Biochemist: The surface this antibody Fv covers on the flagellar assembly factor FliW runs across strands, short helices and loops, mixing hydrophobic patches with many acidic side chains.

The target sequence is: MQLQTAILGEINIDENYIINFPEAIPGFPGENKFVLIPLDDNSPFYYLQSVKTKDLCLIVADPFTFFIDYEIDLDEESLQKLEIIDETTNFTLYCILTIPEDFKKTTANLLGPVIINWDKKIGLQFIAQNSDYTTKHFIFPPSKSENLTAAREGL

The starting Fv is: VH: QVQLLESGGGLVQPGGSLRLSCAASGFTFSNYAMSWVRQAPGKGLEWVSGIIERVSRTYYADSVKGRFTISRDNSKNTLYLQMNSLRAEDTAVYYCARNTDPLDARSPLDYWGQGTLVTVSS VL: QSVLTQPPSASGTPGQRVTISCSGSSSDVLLGYVSWYQQLPGTAPKLLIYKKISRLSGVPDRFSGSKSGTSASLAISGLQSEDEADYYCSAGDFSEGRRVFGGGTKLTVL

Here is the predicted structure of the unmutated complex.
């Protein structure tokens, strides 16, 4: 099918890669269908593009790529909604990214990962409760210029 | 249960060719990126090649570019590695492995076959 | 060919904590999808550290990974005799479109 996007223009997608969000991502009511599109061939980042709304596109990545010790405890309600039976169910977590002008200052929302069951093509955003994670975790190590900035700011 | 079974290994002369197969079962094969990883006797792991169904992309280690071709037949749930112009340094156990991210052949490898031995003897 | 450096060996006694390091070659290279693999003698590798979902994880809690900059570490607490194996770190090298493995670490339980 053809899909309208603000970032990539009109693209062709396989309808089998459409992910259903029975409960819309918080903040985006009525947005129940998304597709993942690689940002480019040499990037671990994806567009999570609304099927309905060309201007609605989130940038996501697998949080375990950058945070090897990331641990999340899914509640029974979320496991049921996602139809996740056990660890052999093919599902992936994606963190929503905030990408500023300085790409090296990109942050990840580890508090509210998007979870996709690939066997069923079902997605939802899970909001962790009683978590020390935040919505703004840096995914890259600081540079020399960032060290100077952090020293000025008291970081 | 996820199962991967490699076949097609054997003894071959330098400059020869072999085609490896990996039969997949217990999961929807067409949904996954797949990889080949090799291990020379007594040596470490080396990623060889990967393939993503959705974007029709293939990836190769520099050591095999131009000589090896990864492919898949989703109707047969089978991954292939065509190995041409074989060299002694290609001697290894070749593992078929499934990538954790169906959209990225560089993602980690959660299920592995038992491997098939390729020996290139000069 | 390997841009990830591991010590060739590590050892410990039962009950101890052992750490295996994995160092990247450059801070400017984008290395993602860091993961750890265990290979018991005569067997295929097994994914040990990647994606931890508390109630679904099949890997004992005594195995843990950490990452800082271009370096990663595997820690094994409460060391047991069945932990004797080869351990590999691995990462995606997105600048080159490939996956890389460290050279491996042989862990001996004394």
């Amino acid at each position: 099918m053809q899909l309208q996007t603000a970032i990539l223009g009109e693209i062709n997608i396989d309808e089998n890669y459409i992910i259903n969000f029975p409960e819309a991502i918080p903040g985006f009511p009525g947005e129940n269908k998304f597709v993942l599109i690689p940002l480019d061939d040499n990037s671990p980042f994806y567009y999570l593009q609304s099927v309905k709304t060309k201007d609605l596109c989130l940038i996501v990545a697998d949080p375990f790529t950058f945070f090897i010790d990331y641990e999340i405890d899914l509640d029974e309600e979320s496991l049921q909604k996602l139809e996740i039976i056990d660890e052999t169910t093919n599902f992936t977590l994606y963190c929503i990214l905030t990408i500023p002008e300085d790409f090296k200052k990109t942050t990840a929302n580890l508090l509210g990962p998007v979870i996709i069951n690939w066997d069923k093509k079902i997605g939802l955003q899970f909001i962790a409760q009683n978590s020390d994670y935040t919505t703004k975790h840096f995914i890259f190590p600081p540079s020399k210029s960032e060290n100077l900035t952090a020293a000025r700011e008291g970081l | 249960q996820v199962q991967l079974l490699e076949s097609g290994g054997g003894l071959v002369q330098p400059g020869g060719s072999l085609r490896l197969s990996c039969a997949a079962s217990g999961f929807t094969f067409s949904n996954y990126a797949m990889s080949w990883v090799r291990q020379a006797p007594g040596k470490g792991l080396e990623w060889v090649s990967g393939i993503i169904e959705r974007v029709s992309r293939t990836y190769y280690a520099d050591s095999v570019k131009g000589r090896f071709t990864i492919s898949r037949d989703n109707s047969k749930n089978t991954l292939y590695l065509q190995m041409n112009s074989l060299r002694a340094e290609d001697t290894a156990v070749y593992y078929c492995a499934r990538n954790t991210d169906p959209l990225d052949a560089r993602s980690p490898l959660d299920y592995w076959g038992q491997g098939t031995l390729v020996t290139v003897s000069s | 060919q390997s841009v990830l450096t591991q010590p060739p060996s590590a050892s410990g006694t039962p009950g101890q904590r052992v750490t295996i390091s994995c160092s990247g070659s450059s801070s400017d290279v984008l290395l993602g999808y860091v993961s750890w693999y265990q290979q018991l003698p005569g067997t295929a590798p097994k994914l040990l550290i990647y994606k931890k979902i508390s109630r679904l994880s099949g890997v004992p809690d005594r195995f843990s990974g950490s990452k800082s900059g271009t370096s990663a570490s595997l820690a094994i607490s409460g060391l047991q005799s069945e932990d004797e194996a080869d351990y590999y770190c691995s990462a995606g090298d997105f600048s080159e479109g490939r996956r890389v493995f460290g050279g491996g670490t042989k862990l001996t339980v004394l």

Structural biologist: All structures and effects here are computed predictions, with nothing measured in the lab. HC and LC mark the binder's heavy and light chains, each numbered sequentially. Every variant is compared with the baseline, the best design up to that point.

Biochemist: What does HC Asp101→Asn + LC Leu30→Ile + LC Gly97→Thr do?

Structural biologist: It ranks about the same, so the baseline stays. HC Asn101 keeps the hydrogen bond to target Tyr46, adds one to Tyr94 and removes a negative charge near Asp62. LC Thr97 bonds to the backbone of target Asp41, but LC Ile30 loses leucine's contact with target Pro44 and Phe140. Gains and losses may cancel.

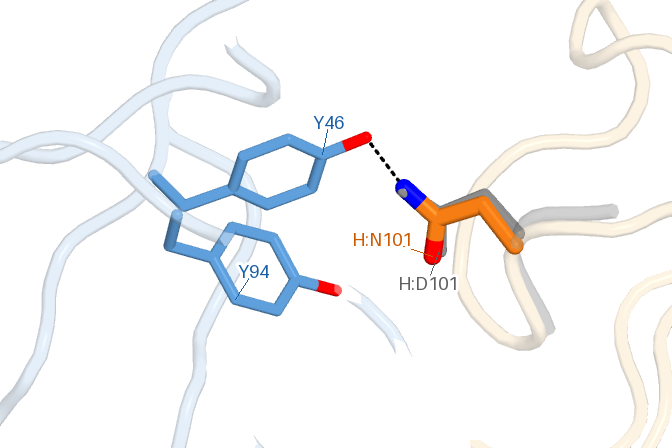
HC Asp101→Asn is shown with the old side chain in gray, the new in orange, and target Tyr46 and Tyr94 in blue. The close-ups each come from a single predicted structure, whose polar contacts are dashed; the text goes by what most predictions agree on, which may be fewer bonds.

Biochemist: And HC Tyr32→Ser + HC Arg54→His?

Structural biologist: This pair is predicted to strengthen binding and becomes the baseline. HC Ser32 gives up tyrosine's hydrogen bond to target Asn90. HC His54 stays against target Tyr17 and trades a bond to the Leu36 backbone for contact with Trp118. HC Thr28 and Asn31 gain hydrogen bonds to target Asp119 and Trp118, respectively. Smaller side chains may let these loops settle closer, though neither change can take sole credit.

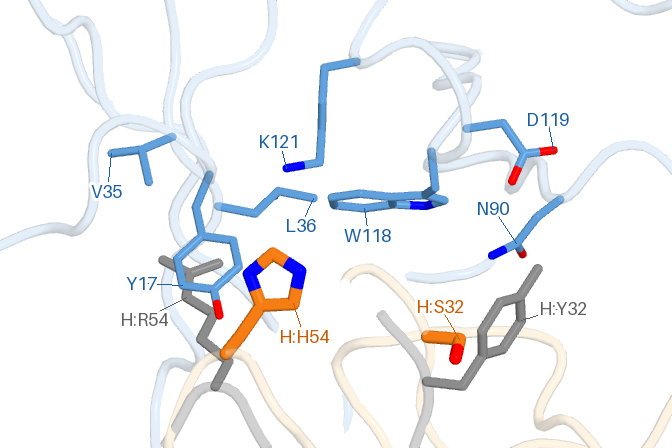
HC Arg54→His + HC Tyr32→Ser appear with target residues including Tyr17, Asn90 and Trp118.

Biochemist: How about HC Pro102→Leu + HC Tyr111→Lys?

Structural biologist: Predicted affinity is far lower. HC Leu102 keeps proline's contact with target Trp118 and adds Tyr17, but HC Lys111 no longer rests on target Thr88, and HC Arg98 loses its packing against target Asn90. Removing both a rigid proline and an aromatic ring may unsettle CDR-H3.

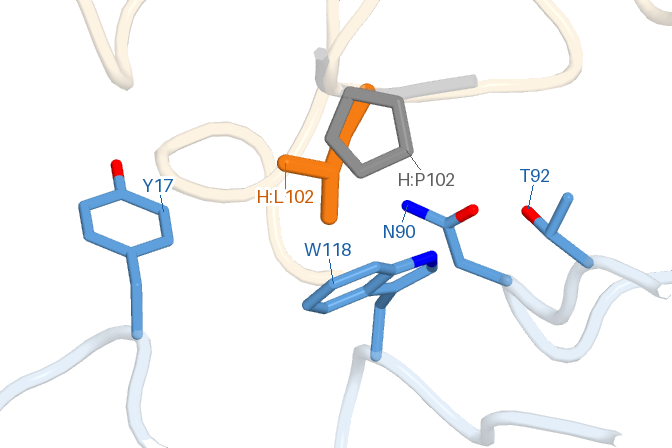
HC Pro102→Leu is shown with target Tyr17, Asn90, Thr92 and Trp118.

Biochemist: What happens with HC Ser30→Arg + LC Asp28→Asn + LC Leu30→Phe?

Structural biologist: The variant is expected to be a stronger binder, and all three changes carry forward. LC Leu30 has no stable partner in the baseline, whereas phenylalanine reaches target Pro141, and aromatic rings pair well with proline. HC Arg30 only grazes target Asn16, and LC Asn28 makes no lasting contact. Elsewhere, HC Glu53 gains a salt bridge to target Lys121. The added net positive charge may also suit this acidic surface, but the contributions cannot be separated.

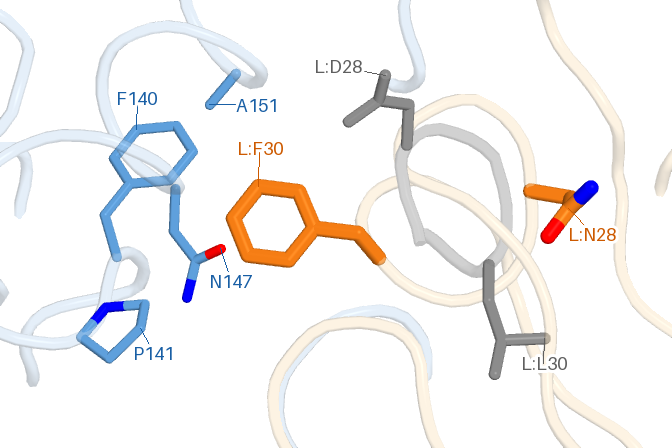
LC Leu30→Phe + LC Asp28→Asn appear with target residues including Phe140 and Pro141.

Biochemist: And HC Ser56→Asn + LC Arg55→Trp?

Structural biologist: That is predicted to bind more weakly. LC Arg55 forms a salt bridge with target Asp73, bonds to the Leu74 backbone and lies along Asp75 and Leu79. Tryptophan merely brushes the leucines. HC position 56 has no steady partner either way, so losing arginine is the likelier cause.

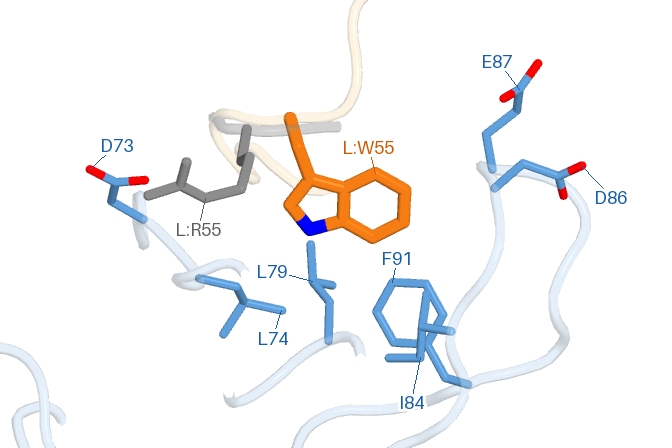
LC Arg55→Trp is shown with target residues including Asp73, Leu74 and Leu79.

Biochemist: What about HC Arg98→Leu + LC Arg55→Ile?

Structural biologist: It ranks far lower. HC Leu98 loses arginine's hydrogen bond to the target Thr88 backbone and its contact with Asn90. LC Ile55 retains only target Leu79. Both changes remove positive charge and hydrogen-bond donors beside acidic loops, which probably costs binding.

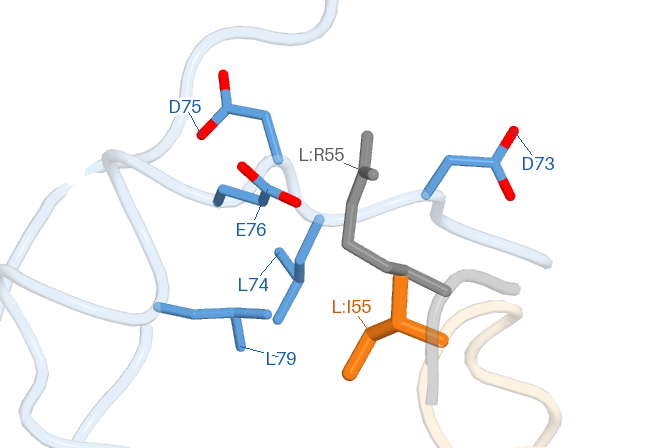
LC Arg55→Ile appears with target Asp73 through Glu76, and Leu79.

Biochemist: How does HC Pro102→Trp + LC Lys52→Asn + LC Ile53→Leu fare?

Structural biologist: It is expected to be a much weaker binder. In the baseline, HC Pro102 sits against target Trp118, LC Lys52 pairs backbones with target Ile72, and LC Ile53 fits against target Leu74 and Phe91. The variant cannot be placed reliably on the target, so its contacts offer no explanation.

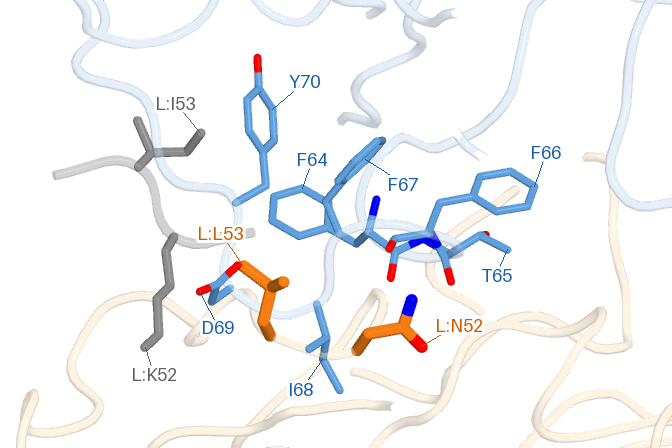
LC Lys52→Asn + LC Ile53→Leu are laid onto the baseline pose, with target Phe64 through Tyr70.

Biochemist: And HC Asp104→Gly alone?

Structural biologist: This change is predicted to weaken binding. Both residues only skim target Tyr46, so direct contacts do not explain it. Glycine might loosen CDR-H3 and shift the fit, since HC Glu53 loses target Tyr17 and Lys121, and LC Lys51 loses target Phe64.

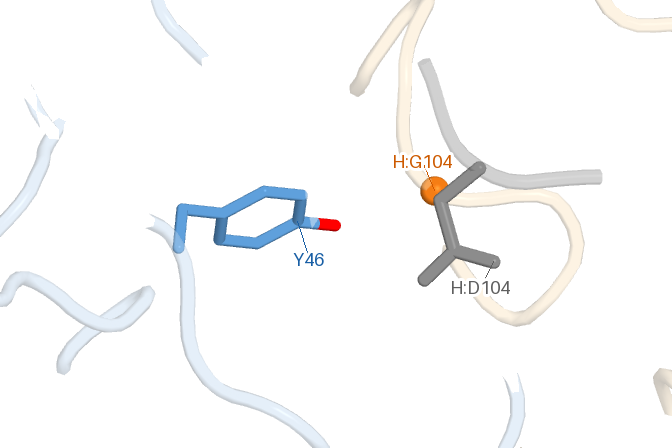
HC Asp104→Gly is shown beside target Tyr46.

Biochemist: What does HC Phe27→Trp do?

Structural biologist: Predicted affinity is essentially unchanged, and the baseline stands. Phenylalanine lightly touches target Asp119, and tryptophan adds only a glancing contact with Asn90. Some hydrogen bonds rearrange elsewhere, but the larger ring seems to find little to grip.

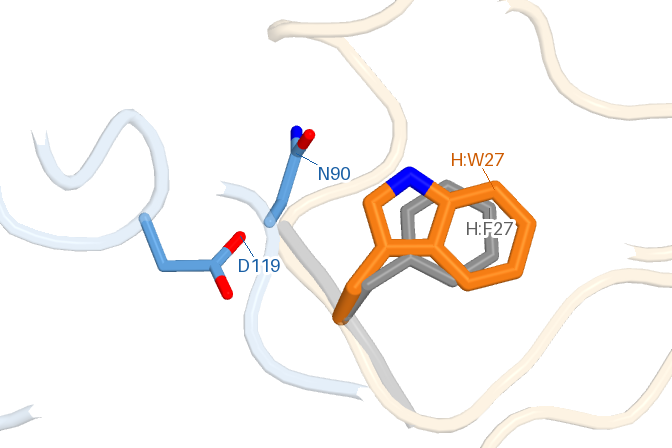
HC Phe27→Trp appears with target Asn90 and Asp119.

Biochemist: And HC Glu53→Tyr?

Structural biologist: It ranks about level and is not kept. Tyrosine gives up the salt bridge to target Lys121, stays against Tyr17, adds Trp118 and bonds to the Asn16 backbone. Either the aromatic contact compensates or that salt bridge is worth little.

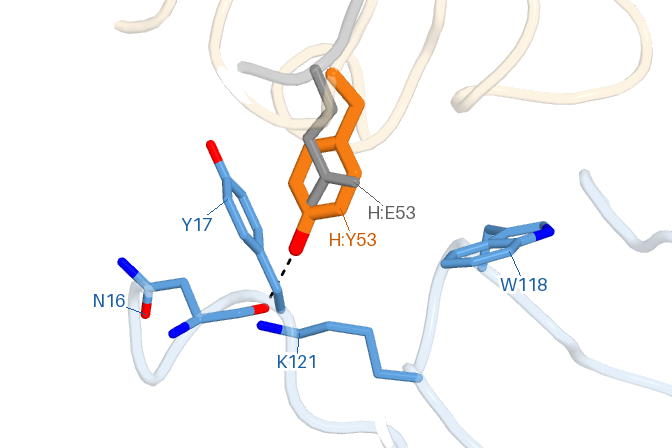
HC Glu53→Tyr is shown with target Asn16, Tyr17, Trp118 and Lys121.

Biochemist: How about LC Phe94→His?

Structural biologist: Predicted affinity is lower. Phenylalanine covers target Asn42, Ser43 and Pro44, while histidine misses Ser43. A smaller, more polar ring probably fits this loop less well.

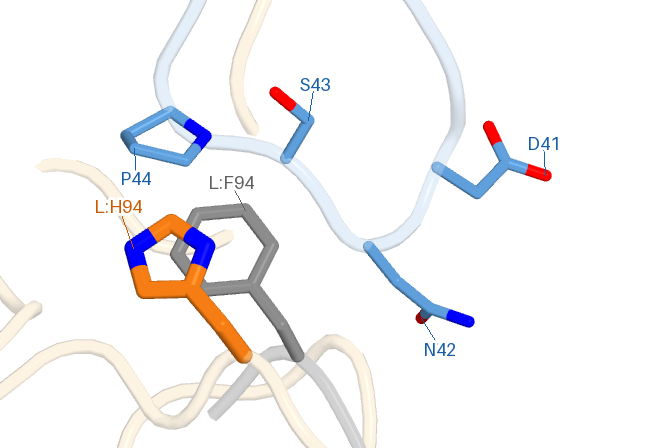
LC Phe94→His appears with target Asp41 through Pro44.

Biochemist: What comes of HC Leu103→Ile + LC Tyr50→Val + LC Arg55→Phe?

Structural biologist: The variant is predicted to bind far more weakly. HC Ile103 keeps target Leu36 and Tyr46 and adds Trp118, and LC position 50 has no stable contact before or after. LC Phe55 lies against target Leu79, Ile84, Asp86 and Phe91, but loses the bonds to Asp73 and Leu74. Each variant replacing LC Arg55 ranks lower, suggesting that hydrophobic contact cannot substitute, although each also carries other changes.

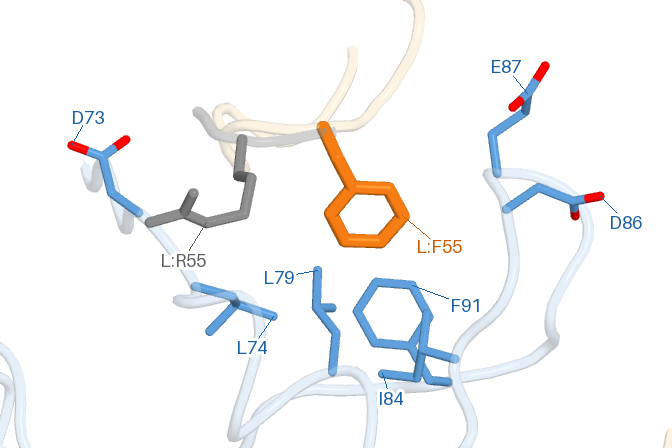
LC Arg55→Phe is shown with target residues including Asp73, Leu79, Ile84 and Phe91.

Biochemist: And LC Lys51→Ile?

Structural biologist: That is predicted to weaken binding sharply. Isoleucine keeps contact with target Phe64 and Phe91 and even adds Leu93, but cannot make lysine's hydrogen bond to the Phe91 backbone. Lysine seems to do two jobs here, laying its carbon chain against the rings while its tip satisfies a backbone carbonyl.

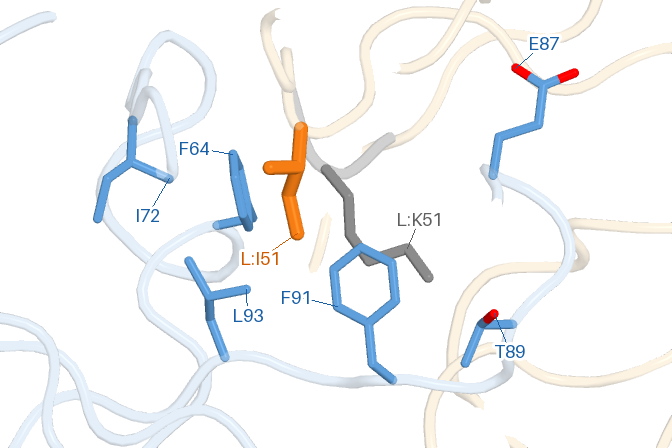
LC Lys51→Ile appears with target residues including Phe64, Phe91 and Leu93.

Biochemist: What about HC Asn31→Asp?

Structural biologist: Predicted affinity is much lower. Aspartate gains a salt bridge to target Lys121 but loses the hydrogen bonds to Asn16 and the Trp118 backbone. Nearby, HC Thr28 loses its backbone-mediated bonds with target Asp119. Asparagine's side chain can donate hydrogen bonds and aspartate's cannot, which probably outweighs the new charge pair.

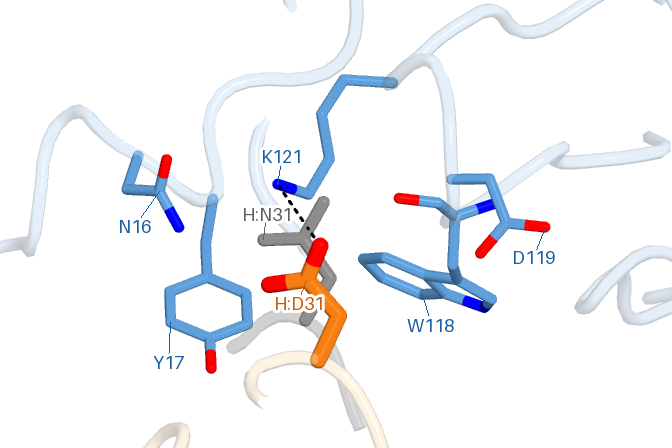
HC Asn31→Asp is shown with target residues including Asn16, Trp118, Asp119 and Lys121.

Biochemist: And LC Val34→Pro?

Structural biologist: This variant is predicted to bind more tightly and becomes the baseline. Proline keeps valine's contact with target Ile68 and adds Thr65, perhaps also holding CDR-L1 in a suitable shape. Across the interface, HC His54 gains a backbone hydrogen bond to target Tyr17, and HC Leu103 meets target Trp118. The HC Glu53 salt bridge disappears, again suggesting it is dispensable.

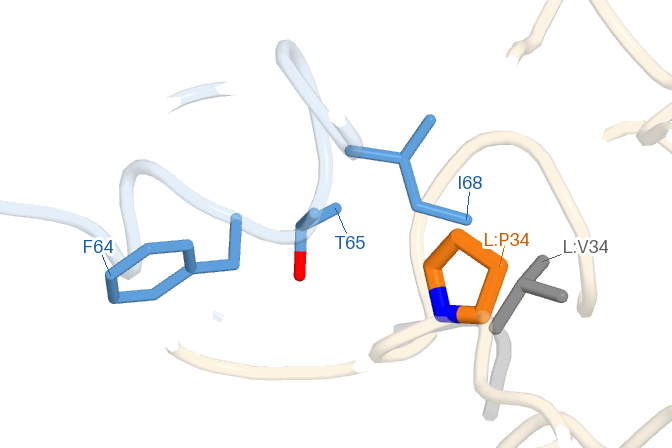
LC Val34→Pro appears with target Phe64, Thr65 and Ile68.

Biochemist: How does LC Phe30→His + LC Leu31→Ile compare?

Structural biologist: It ranks much lower. LC His30 loses phenylalanine's hold on target Phe140 and Pro141. LC Leu31 nestles against target Pro44 and Phe66, whereas isoleucine only grazes Thr65 and Phe66. LC Tyr33 also loses its backbone bond to target Thr65. Added polarity and altered branching may together pull the loop away.

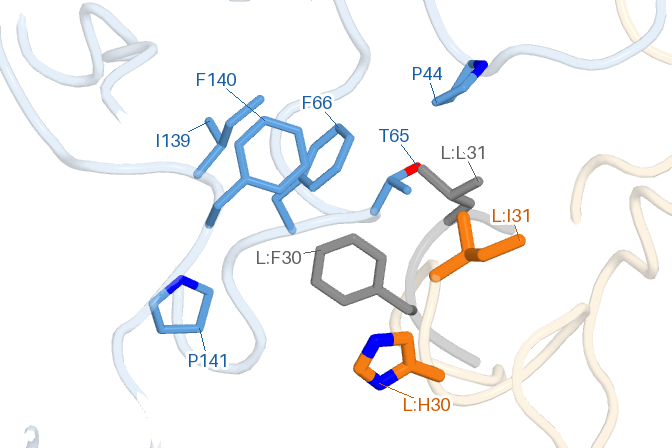
LC Phe30→His + LC Leu31→Ile are shown with target residues including Pro44, Phe66, Phe140 and Pro141.

Biochemist: Which design is best overall?

Structural biologist: The one carrying HC Ser30→Arg + HC Tyr32→Ser + HC Arg54→His + LC Asp28→Asn + LC Leu30→Phe + LC Val34→Pro. Its predicted affinity is far higher than the starting design's, and its interface is modelled with confidence.

Its sequence is: VH: QVQLLESGGGLVQPGGSLRLSCAASGFTFRNSAMSWVRQAPGKGLEWVSGIIEHVSRTYYADSVKGRFTISRDNSKNTLYLQMNSLRAEDTAVYYCARNTDPLDARSPLDYWGQGTLVTVSS VL: QSVLTQPPSASGTPGQRVTISCSGSSSNVFLGYPSWYQQLPGTAPKLLIYKKISRLSGVPDRFSGSKSGTSASLAISGLQSEDEADYYCSAGDFSEGRRVFGGGTKLTVL

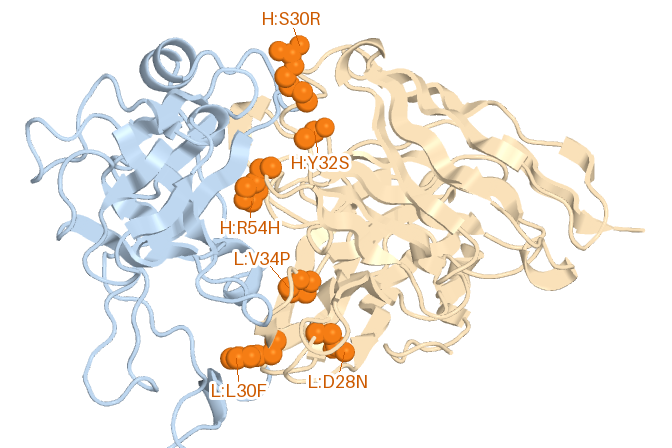
The final complex shows the target in pale blue and the binder in pale orange, with changed side chains as orange spheres.

Biochemist: So what does this target want from a binder?

Structural biologist: The predictions favor a CDR-L2 that pairs backbones with target Ile72, with hydrophobic LC Ile53 between long, basic side chains: LC Lys51 for the target Phe91 backbone and LC Arg55 for target Asp73 and Leu74. They also favor donors for the target's backbone at HC Asn31 and probably HC Arg98.

Nonpolar shape appears to matter elsewhere. LC Phe30, Leu31 and Phe94 cover the region around target Pro44, Phe66 and Pro141, and LC Pro34 fits against target Thr65 and Ile68. HC Pro102 and Leu103 meet target Trp118, and smaller residues at HC 32 and 54 are favored as a pair.

The predictions argue against trading those donors for hydrophobic contact or a new salt bridge, replacing the contacting LC phenylalanines with histidine, and putting glycine at HC 104.